# Changing a minibinder against ribosomal protein bS16

The target is small ribosomal subunit protein bS16 from the Patescibacteria group.

Target sequence: MLTIRLTRVGKTKQPQYRFIVSEKARDPWGKALEILGTYNPLTEPAGFKVEEERIHHWISKGAQCSDTAWNLFIDHKLVKGEKRKMQSVSKRRKEKLAKKAA

Starting minibinder: SERERAKRQAKADIPDALERLFGPGGNRLLAYMVAENFLENGAEADEVLDDFEVVAEHRRLDERKIAEAARELRAIFRRVEAA

This is the structural model for those sequences.
């Protein structure tokens, strides 16, 4: 299975990331089939430089995006769809806090 | 499984902690990166915390809140590791 994900490539205390496409594996640091771009969180605004045509190519071949890659692509309007959510558990947690305060 | 439940809880707790300390909508991407690196990519907790602190300091977030966030994140990581 093909996966598009971020992999960390920076030195110690210099986090930088590349978008790669790779075979879905239990080794997230495995061989990249292609480097699709870069993400630099150390700039303002954060650096986002990608090969849009190459990303669309791999998605059309059935590559699946990690949650972080997908949400970045949504934010930068490279893909259409819904962002992947983490909020349902926080709703349940708020209920737990309210019960405890009562 | 208990581990999968702990991971799901952490996926919510990480963005909640950062939102609580840094405001609504603040640094949502940083929360996603922390969660993915620790929970999905298997990065070591200390490496993830170092990266978080570097990015947060670069973005000039409040130093006291960064320290508090790091403590909360470490506690979340420990609960996942214990499960």
């Amino acid at each position: 299975m093909l996966t598009i994900r971020l992999t960390r490539v920076g030195k110690t205390k210099q986090p930088q990331y590349r978008f790669i496409v790779s075979e879905k594996a239990r080794d997230p640091w495995g061989k990249a089939l292609e480097i699709l771009g870069t993400y630099n969180p150390l700039t303002e605004p954060a650096g986002f430089k990608v090969e849009e045509e190459r990303i669309h190519h791999w998605i059309s071949k059935g590559a699946q995006c990690s949650d972080t890659a997908w949400n970045l692509f949504i934010d930068h309007k490279l893909v259409k769809g819904e962002k992947r959510k983490m909020q349902s558990v926080s709703k349940r947690r708020k209920e737990k806090l309210a019960k405890k305060a009562a | 499984s208990e581990r999968e439940r702990a991971k799901r809880q952490a996926k919510a707790d990480i963005p909640d902690a950062l939102e609580r300390l840094f405001g609504p909508g603040g640094n949502r991407l940083l929360a996603y990166m922390v969660a993915e690196n620790f929970l999905e990519n298997g990065a070591e907790a200390d490496e993830v915390l170092d990266d978080f602190e570097v990015v947060a300091e670069h973005r000039r977030l409040d130093e006291r809140k960064i320290a508090e966030a790091a403590r909360e994140l470490r506690a979340i990581f420990r609960r996942v590791e214990a499960a």

Every structure and every effect on binding here is a computer prediction, not a measurement.

## Trial 1: Leu29→Phe

What does Leu29→Phe, in the binder's second helix, do to the interaction with the target?

Prediction: Nothing notable; the interaction holds. Leucine lies against target Tyr39 and Leu72. The larger ring keeps Tyr39 and trades Leu72 for target Tyr17, Pro41 and Thr68, while binder Met33 loses Tyr39. Packing seems merely redistributed, and the starting design remains the current lead.

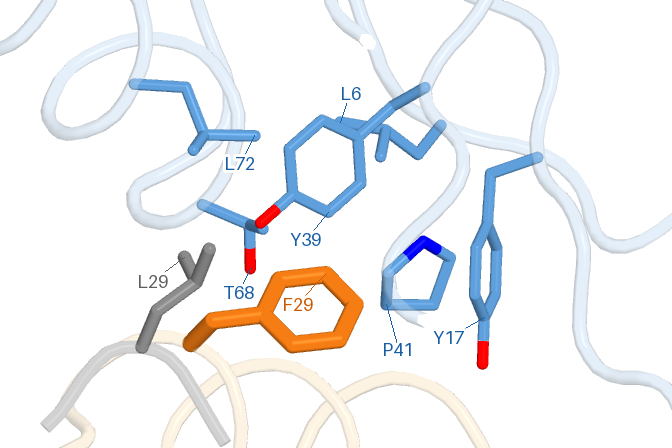
Leu29→Phe, with the old side chain gray, the new one orange, and target residues including Tyr17, Tyr39 and Leu72 blue. Each close-up shows one of several predicted models, with close polar atoms joined by dashes; a bond that most other predictions lack is treated as absent in the text.

## Trial 2: Asp51→Arg

Does Asp51→Arg, in helix 3, leave binding intact?

Prediction: No, it severely impairs binding. Aspartate forms a salt bridge with target Arg8 and rests on target Pro15. With arginine the binder cannot be placed reliably, plausibly because two positive charges would meet. Asp51 stays.

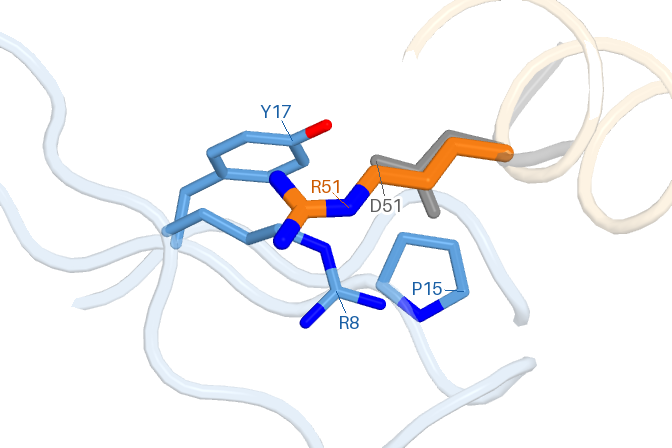
Asp51→Arg laid onto the earlier pose, beside target Arg8, Pro15 and Tyr17.

## Trial 3: Arg20→Trp

With Arg20→Trp in helix 1, is binding tightened or loosened?

Prediction: Seemingly neither. Arginine has no lasting contact with the target, and tryptophan only grazes target Leu97, probably burying too little of its ring to matter. The change is dropped.

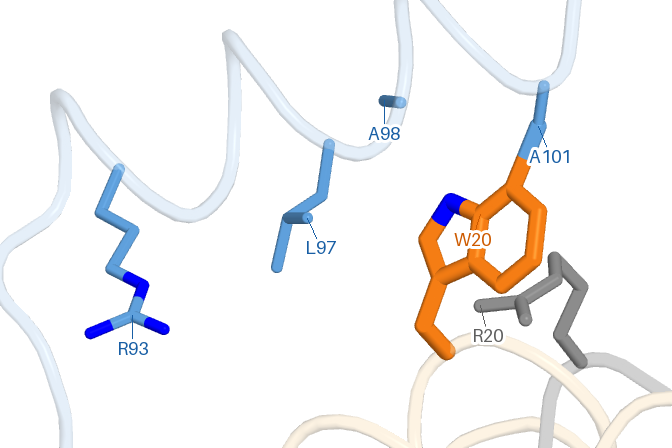
Arg20→Trp with target Arg93 and Leu97.

## Trial 4: Pro15→Leu and Asp51→Asn

Do Pro15→Leu in helix 1 and Asp51→Asn in helix 3 bring a gain in affinity?

Prediction: No, they reduce it sharply. Binder Pro15 normally touches target Met86, and Asp51 pairs with target Arg8; the variant has no dependable bound arrangement. Losing the negative charge is a likely cause, though this trial cannot separate the changes. Neither is kept.

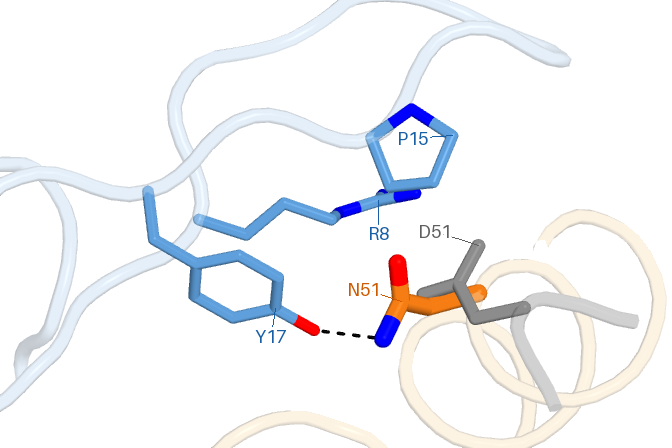
Asp51→Asn with target Arg8, Pro15 and Tyr17.

## Trial 5: Leu29→Thr and Tyr32→Met

What do Leu29→Thr and Tyr32→Met, both in helix 2, do to the interaction?

Prediction: Very little. The smaller, more polar threonine keeps target Leu72 but loses Tyr39. Methionine retains tyrosine's contact with target Met86 and exchanges Asn71 for Asp67 and Thr68. Two neutral changes and two opposing ones would look alike here. The current lead stands.

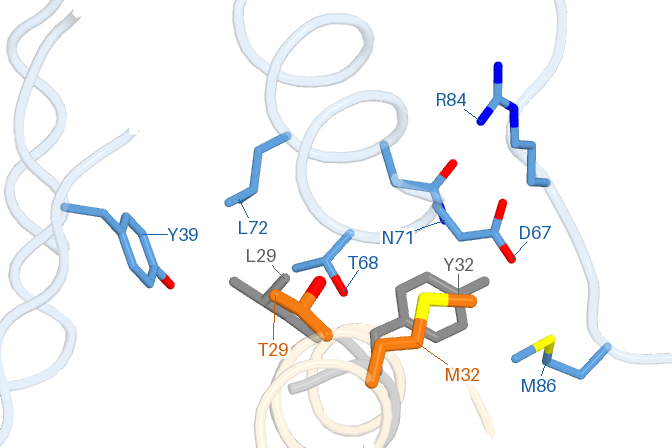
Leu29→Thr and Tyr32→Met with target Tyr39, Asp67, Leu72 and Met86.

## Trial 6: Asp13→Glu

Does Asp13→Glu, in helix 1, leave binding intact?

Prediction: Yes, essentially untouched. The side chain grows by one carbon and keeps its charge, and neither version steadily engages the target. Asp13 stays.

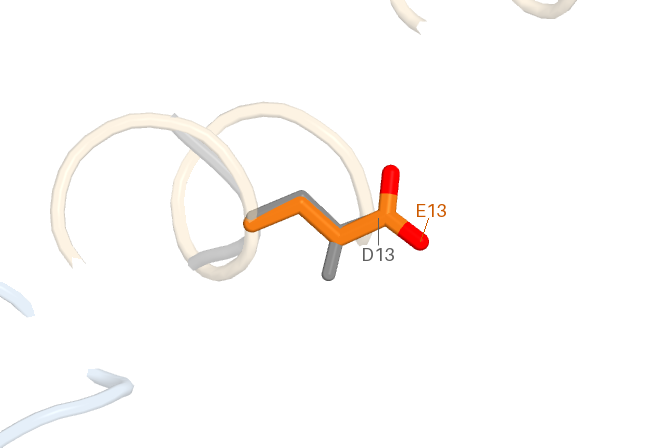
Asp13→Glu, with the old binder laid onto the new pose and no target residue near enough to draw.

## Trial 7: Glu36→Leu and Val54→Lys

With Glu36→Leu in helix 2 and Val54→Lys in helix 3, is binding tightened or loosened?

Prediction: Loosened, by the look of it. Glu36 hydrogen-bonds to target Ser66 and Thr68, which a leucine side chain cannot do. Val54 sits against target Lys13 and Pro15, where another lysine might be repelled. The variant's placement is uncertain and either change could be responsible, so both are set aside.

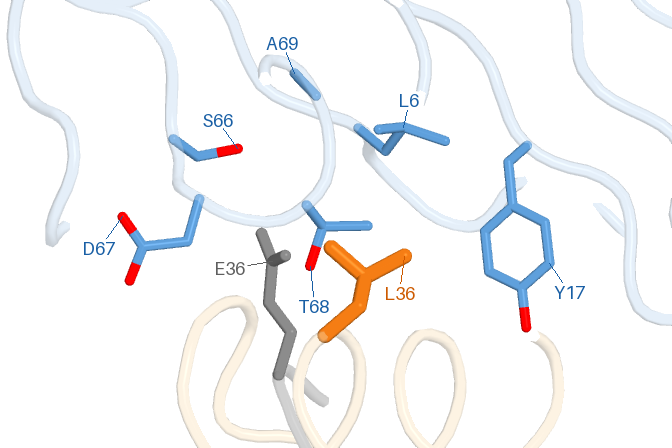
Glu36→Leu with target Leu6, Ser66 and Thr68.

## Trial 8: Val55→Ala

Is Val55→Ala, in helix 3, a gain-of-affinity substitution?

Prediction: No, it reduces affinity. Valine presses against the ring of target Pro41, and with alanine no clear binding position emerges. Trimming two methyl groups probably removes useful hydrophobic packing. Val55 stays.

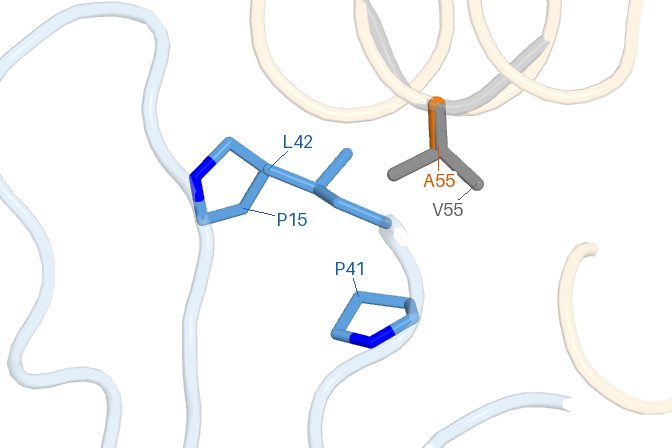
Val55→Ala laid onto the earlier pose, beside target Pro15, Pro41 and Leu42.

## Trial 9: Asp13→Tyr

What does Asp13→Tyr do to the interaction?

Prediction: It holds much as before. Tyrosine reaches from helix 1 to target Leu97, where aspartate has no steady partner, while binder Glu36 loses its hydrogen bond to the backbone of target Thr68. A new contact need not be a net gain, and the change is dropped.

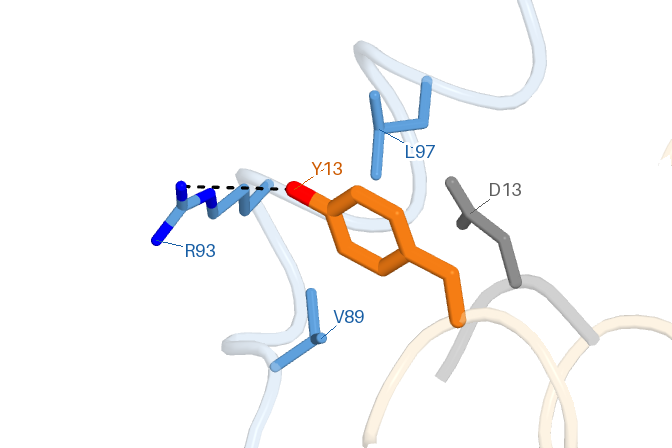
Asp13→Tyr with target Val89, Arg93 and Leu97.

## Trial 10: Asn41→Val and Val54→Trp

Do Asn41→Val in helix 2 and Val54→Trp in helix 3 leave binding intact?

Prediction: No, they impair it. Asn41 brushes target Arg5, Leu6 and Pro28, and Val54 fits against target Lys13 and Pro15. The new complex is too uncertain to read. Tryptophan may be too bulky, or the polar amide may be missed. Neither change is kept.

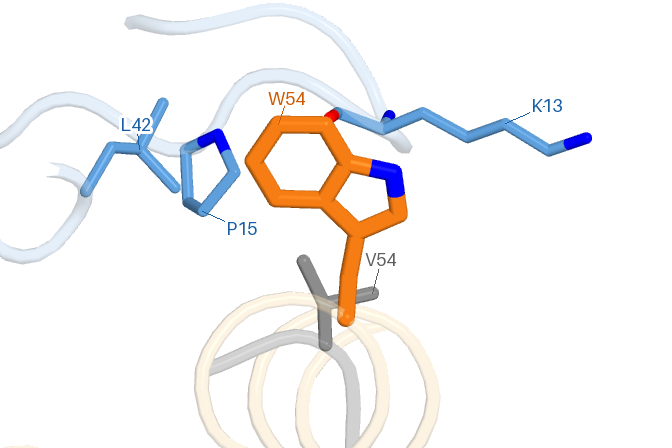
Val54→Trp with target Lys13, Pro15 and Leu42.

## Trial 11: Asp13→Glu and Arg20→Glu

With Asp13→Glu and Arg20→Glu, is binding tightened or loosened?

Prediction: Apparently neither. These helix 1 positions have no steady target partner before or after, which may be why a charge reversal is tolerated. Elsewhere, binder Glu47 gains a salt bridge to target Arg8, while Met33 loses target Tyr39 and Glu36 its bond to the target Thr68 backbone. The current lead is unchanged.

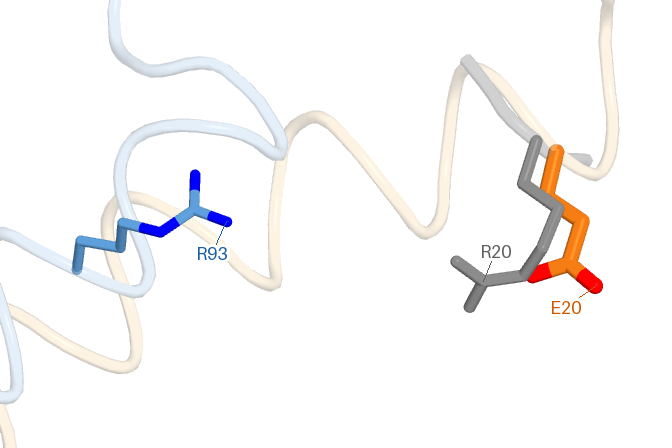
Arg20→Glu with target Arg93.

## Trial 12: Tyr32→Met

Is Tyr32→Met on its own a gain-of-affinity substitution?

Prediction: Yes, affinity improves greatly. Methionine keeps target Met86 and moves from Asn71 to Asp67. Binder Met33 now meets target Thr68, and binder Glu47 lies along target Arg8 in a salt bridge. A slim, flexible chain may let helix 2 settle better than a rigid ring does, and Leu29→Thr seems to have cancelled that benefit in trial 5. This variant becomes the current lead.

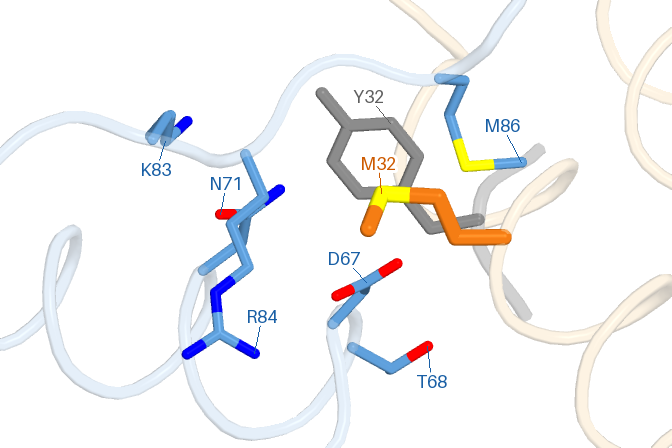
Tyr32→Met with target Asp67, Asn71 and Met86.

## Trial 13: Asp51→Asn

What does Asp51→Asn alone do to the interaction?

Prediction: It loosens it drastically. Aspartate pairs with target Arg8 and touches target Pro15, whereas the variant finds no convincing position. Asparagine has nearly the same shape but no charge, so together with trial 2 this points to the negative charge as the key. Asp51 stays.

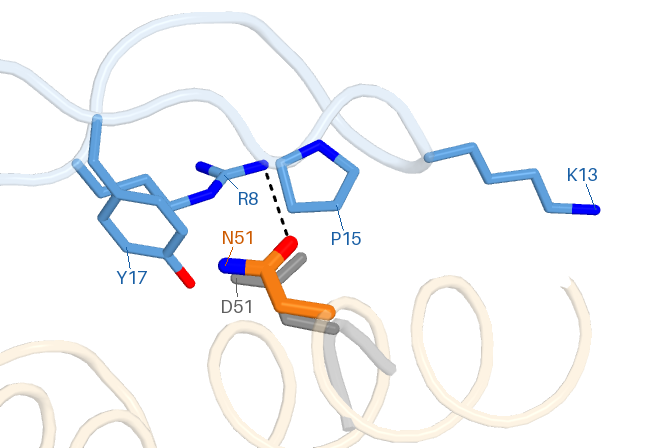
Asp51→Asn with target Arg8, Lys13 and Pro15.

## Trial 14: Ala35→Ser and Glu47→Asp

Do Ala35→Ser in helix 2 and Glu47→Asp in helix 3 leave binding intact?

Prediction: No, they weaken it greatly. Serine loses alanine's faint touch on target Met86. Aspartate gives up the packing and salt bridge with target Arg8, only skimming target Thr12, and binder Met33 parts from target Thr68. The shorter acid probably lacks the reach, although serine may share the blame. Both are dropped.

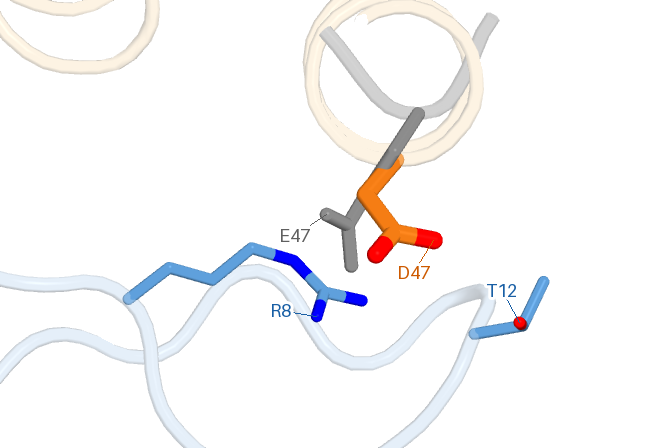
Glu47→Asp with target Arg8 and Thr12.

## Trial 15: Ala12→Ile and Asn37→Gln

With Ala12→Ile in helix 1 and Asn37→Gln in helix 2, is binding tightened or loosened?

Prediction: Much tightened, by the look of it. Asparagine hydrogen-bonds to target Tyr17; the longer glutamine lies against that ring and bonds to the backbone of target Leu6. Position 12 stays marginal, grazing target Ser88 and Val89 instead of Gln87. Binder Met32 adds packing with target Arg84 and Lys85, and its backbone bonds to target Thr68. Glutamine looks the likelier contributor, but neither change is tested alone. Both join Met32 in the current lead.

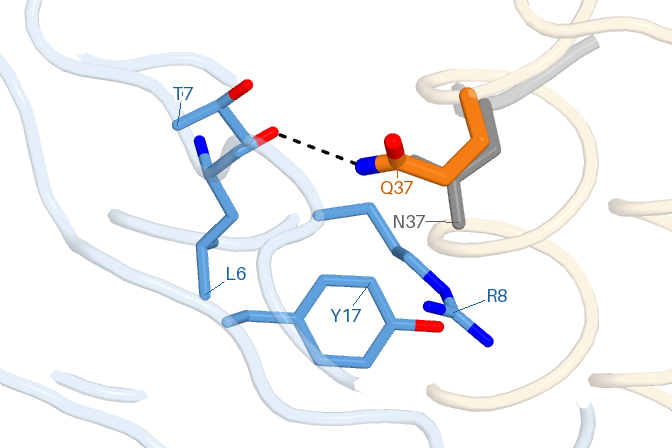
Asn37→Gln with target Leu6 and Tyr17.

## Trial 16: Glu36→Asp and Glu40→Asp

Do Glu36→Asp and Glu40→Asp, both in helix 2, bring a gain in affinity?

Prediction: No, affinity falls. Glu36 hydrogen-bonds to target Ser66, Thr68 and the Leu6 backbone, and the shorter aspartate keeps only Thr68. Position 40 goes from brushing target Arg5, Ala25 and Arg26 to a salt bridge with Arg26, which apparently cannot compensate. Neither change is kept.

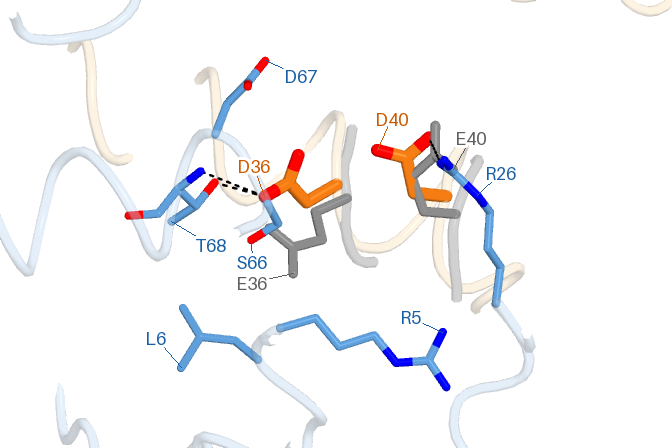
Glu36→Asp and Glu40→Asp with target Leu6, Arg26, Ser66 and Thr68.

## Trial 17: Glu40→Asp and Glu47→Gln

What do Glu40→Asp and Glu47→Gln do to the interaction?

Prediction: Nothing notable. Position 40, previously in light contact, forms a backbone-to-backbone hydrogen bond with target Arg26. Neutral Gln47 loses the salt bridge and only grazes target Arg8. Either the effects offset each other or that bridge is dispensable, which cautions against blaming trial 14 on its loss alone. Tolerance of Asp40 here also points toward Asp36 as the trouble in trial 16. The current lead stands.

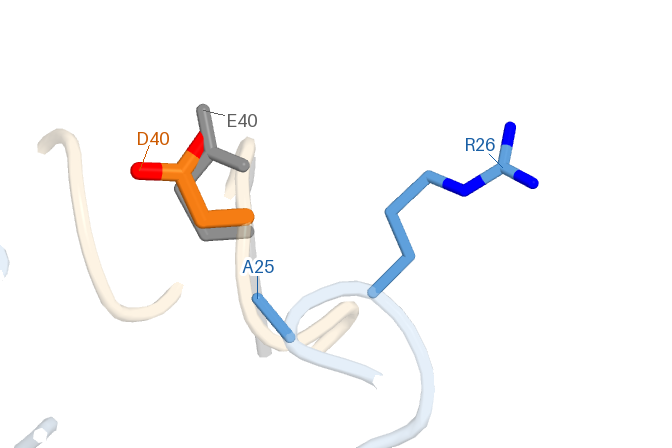
Glu40→Asp with target Ala25 and Arg26.

## Trial 18: Pro15→Leu and Met33→Leu

Do Pro15→Leu in helix 1 and Met33→Leu in helix 2 leave binding intact?

Prediction: Yes, essentially untouched. Leu33 preserves methionine's packing with target Leu6, Tyr17 and Thr68, though not Tyr39. Binder position 15 loses target Met86 and Met32 loses target Arg84, while binder Lys11 gains a salt bridge to target Asp67 and Leu29 meets target Thr68. These exchanges seem to balance, which also fits Asn51 causing the loss in trial 4. Neither change is adopted.

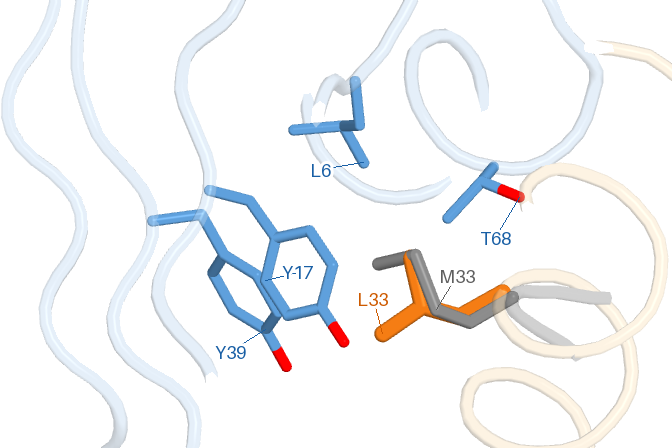
Met33→Leu with target Leu6, Tyr17, Tyr39 and Thr68.

## The resulting design

The best design comes from trial 15. It carries Ala12→Ile, Tyr32→Met and Asn37→Gln, has a confidently modelled interface, and is predicted to bind far better than the start.

Final sequence: SERERAKRQAKIDIPDALERLFGPGGNRLLAMMVAEQFLENGAEADEVLDDFEVVAEHRRLDERKIAEAARELRAIFRRVEAA

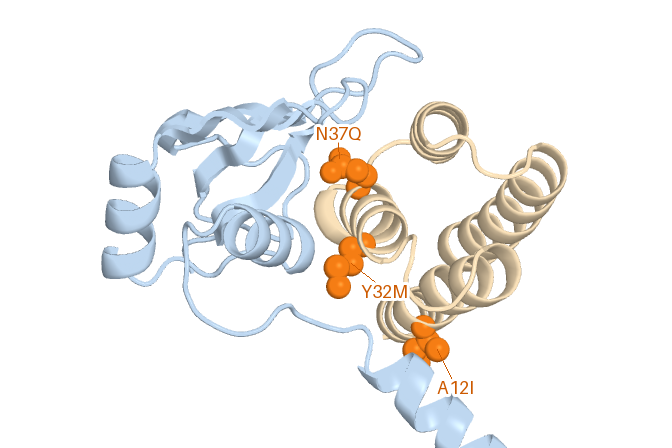
The final complex, with the target pale blue, the binder pale orange and the changed side chains as orange spheres.

## What does this target want from a binder?

The predictions favor an interface carried by helices 2 and 3. On helix 3, the clearest preference is negatively charged Asp51 facing target Arg8, followed by Val55 covering target Pro41. Compact Val54 against target Lys13, Pro15 and Leu42, and a long polar side chain at 47, also look favorable, though only from paired changes.

On helix 2, they favor flexible Met32 over tyrosine beside target Asp67 and Met86. Paired changes suggest that Glu36 and Gln37 benefit from their length, reaching the backbone of target Leu6, with Glu36 also bonding to target Ser66 and Thr68. Binder positions 29 and 33 each accept more than one hydrophobic side chain, while the changes tried at 13 and 20 make little predicted difference.

The predictions argue against neutralizing or reversing the charge at binder position 51 and against shrinking Val55. Less certainly, they disfavor a short or nonpolar residue at 36, a bulky or positive one at 54, and Ser35 combined with Asp47.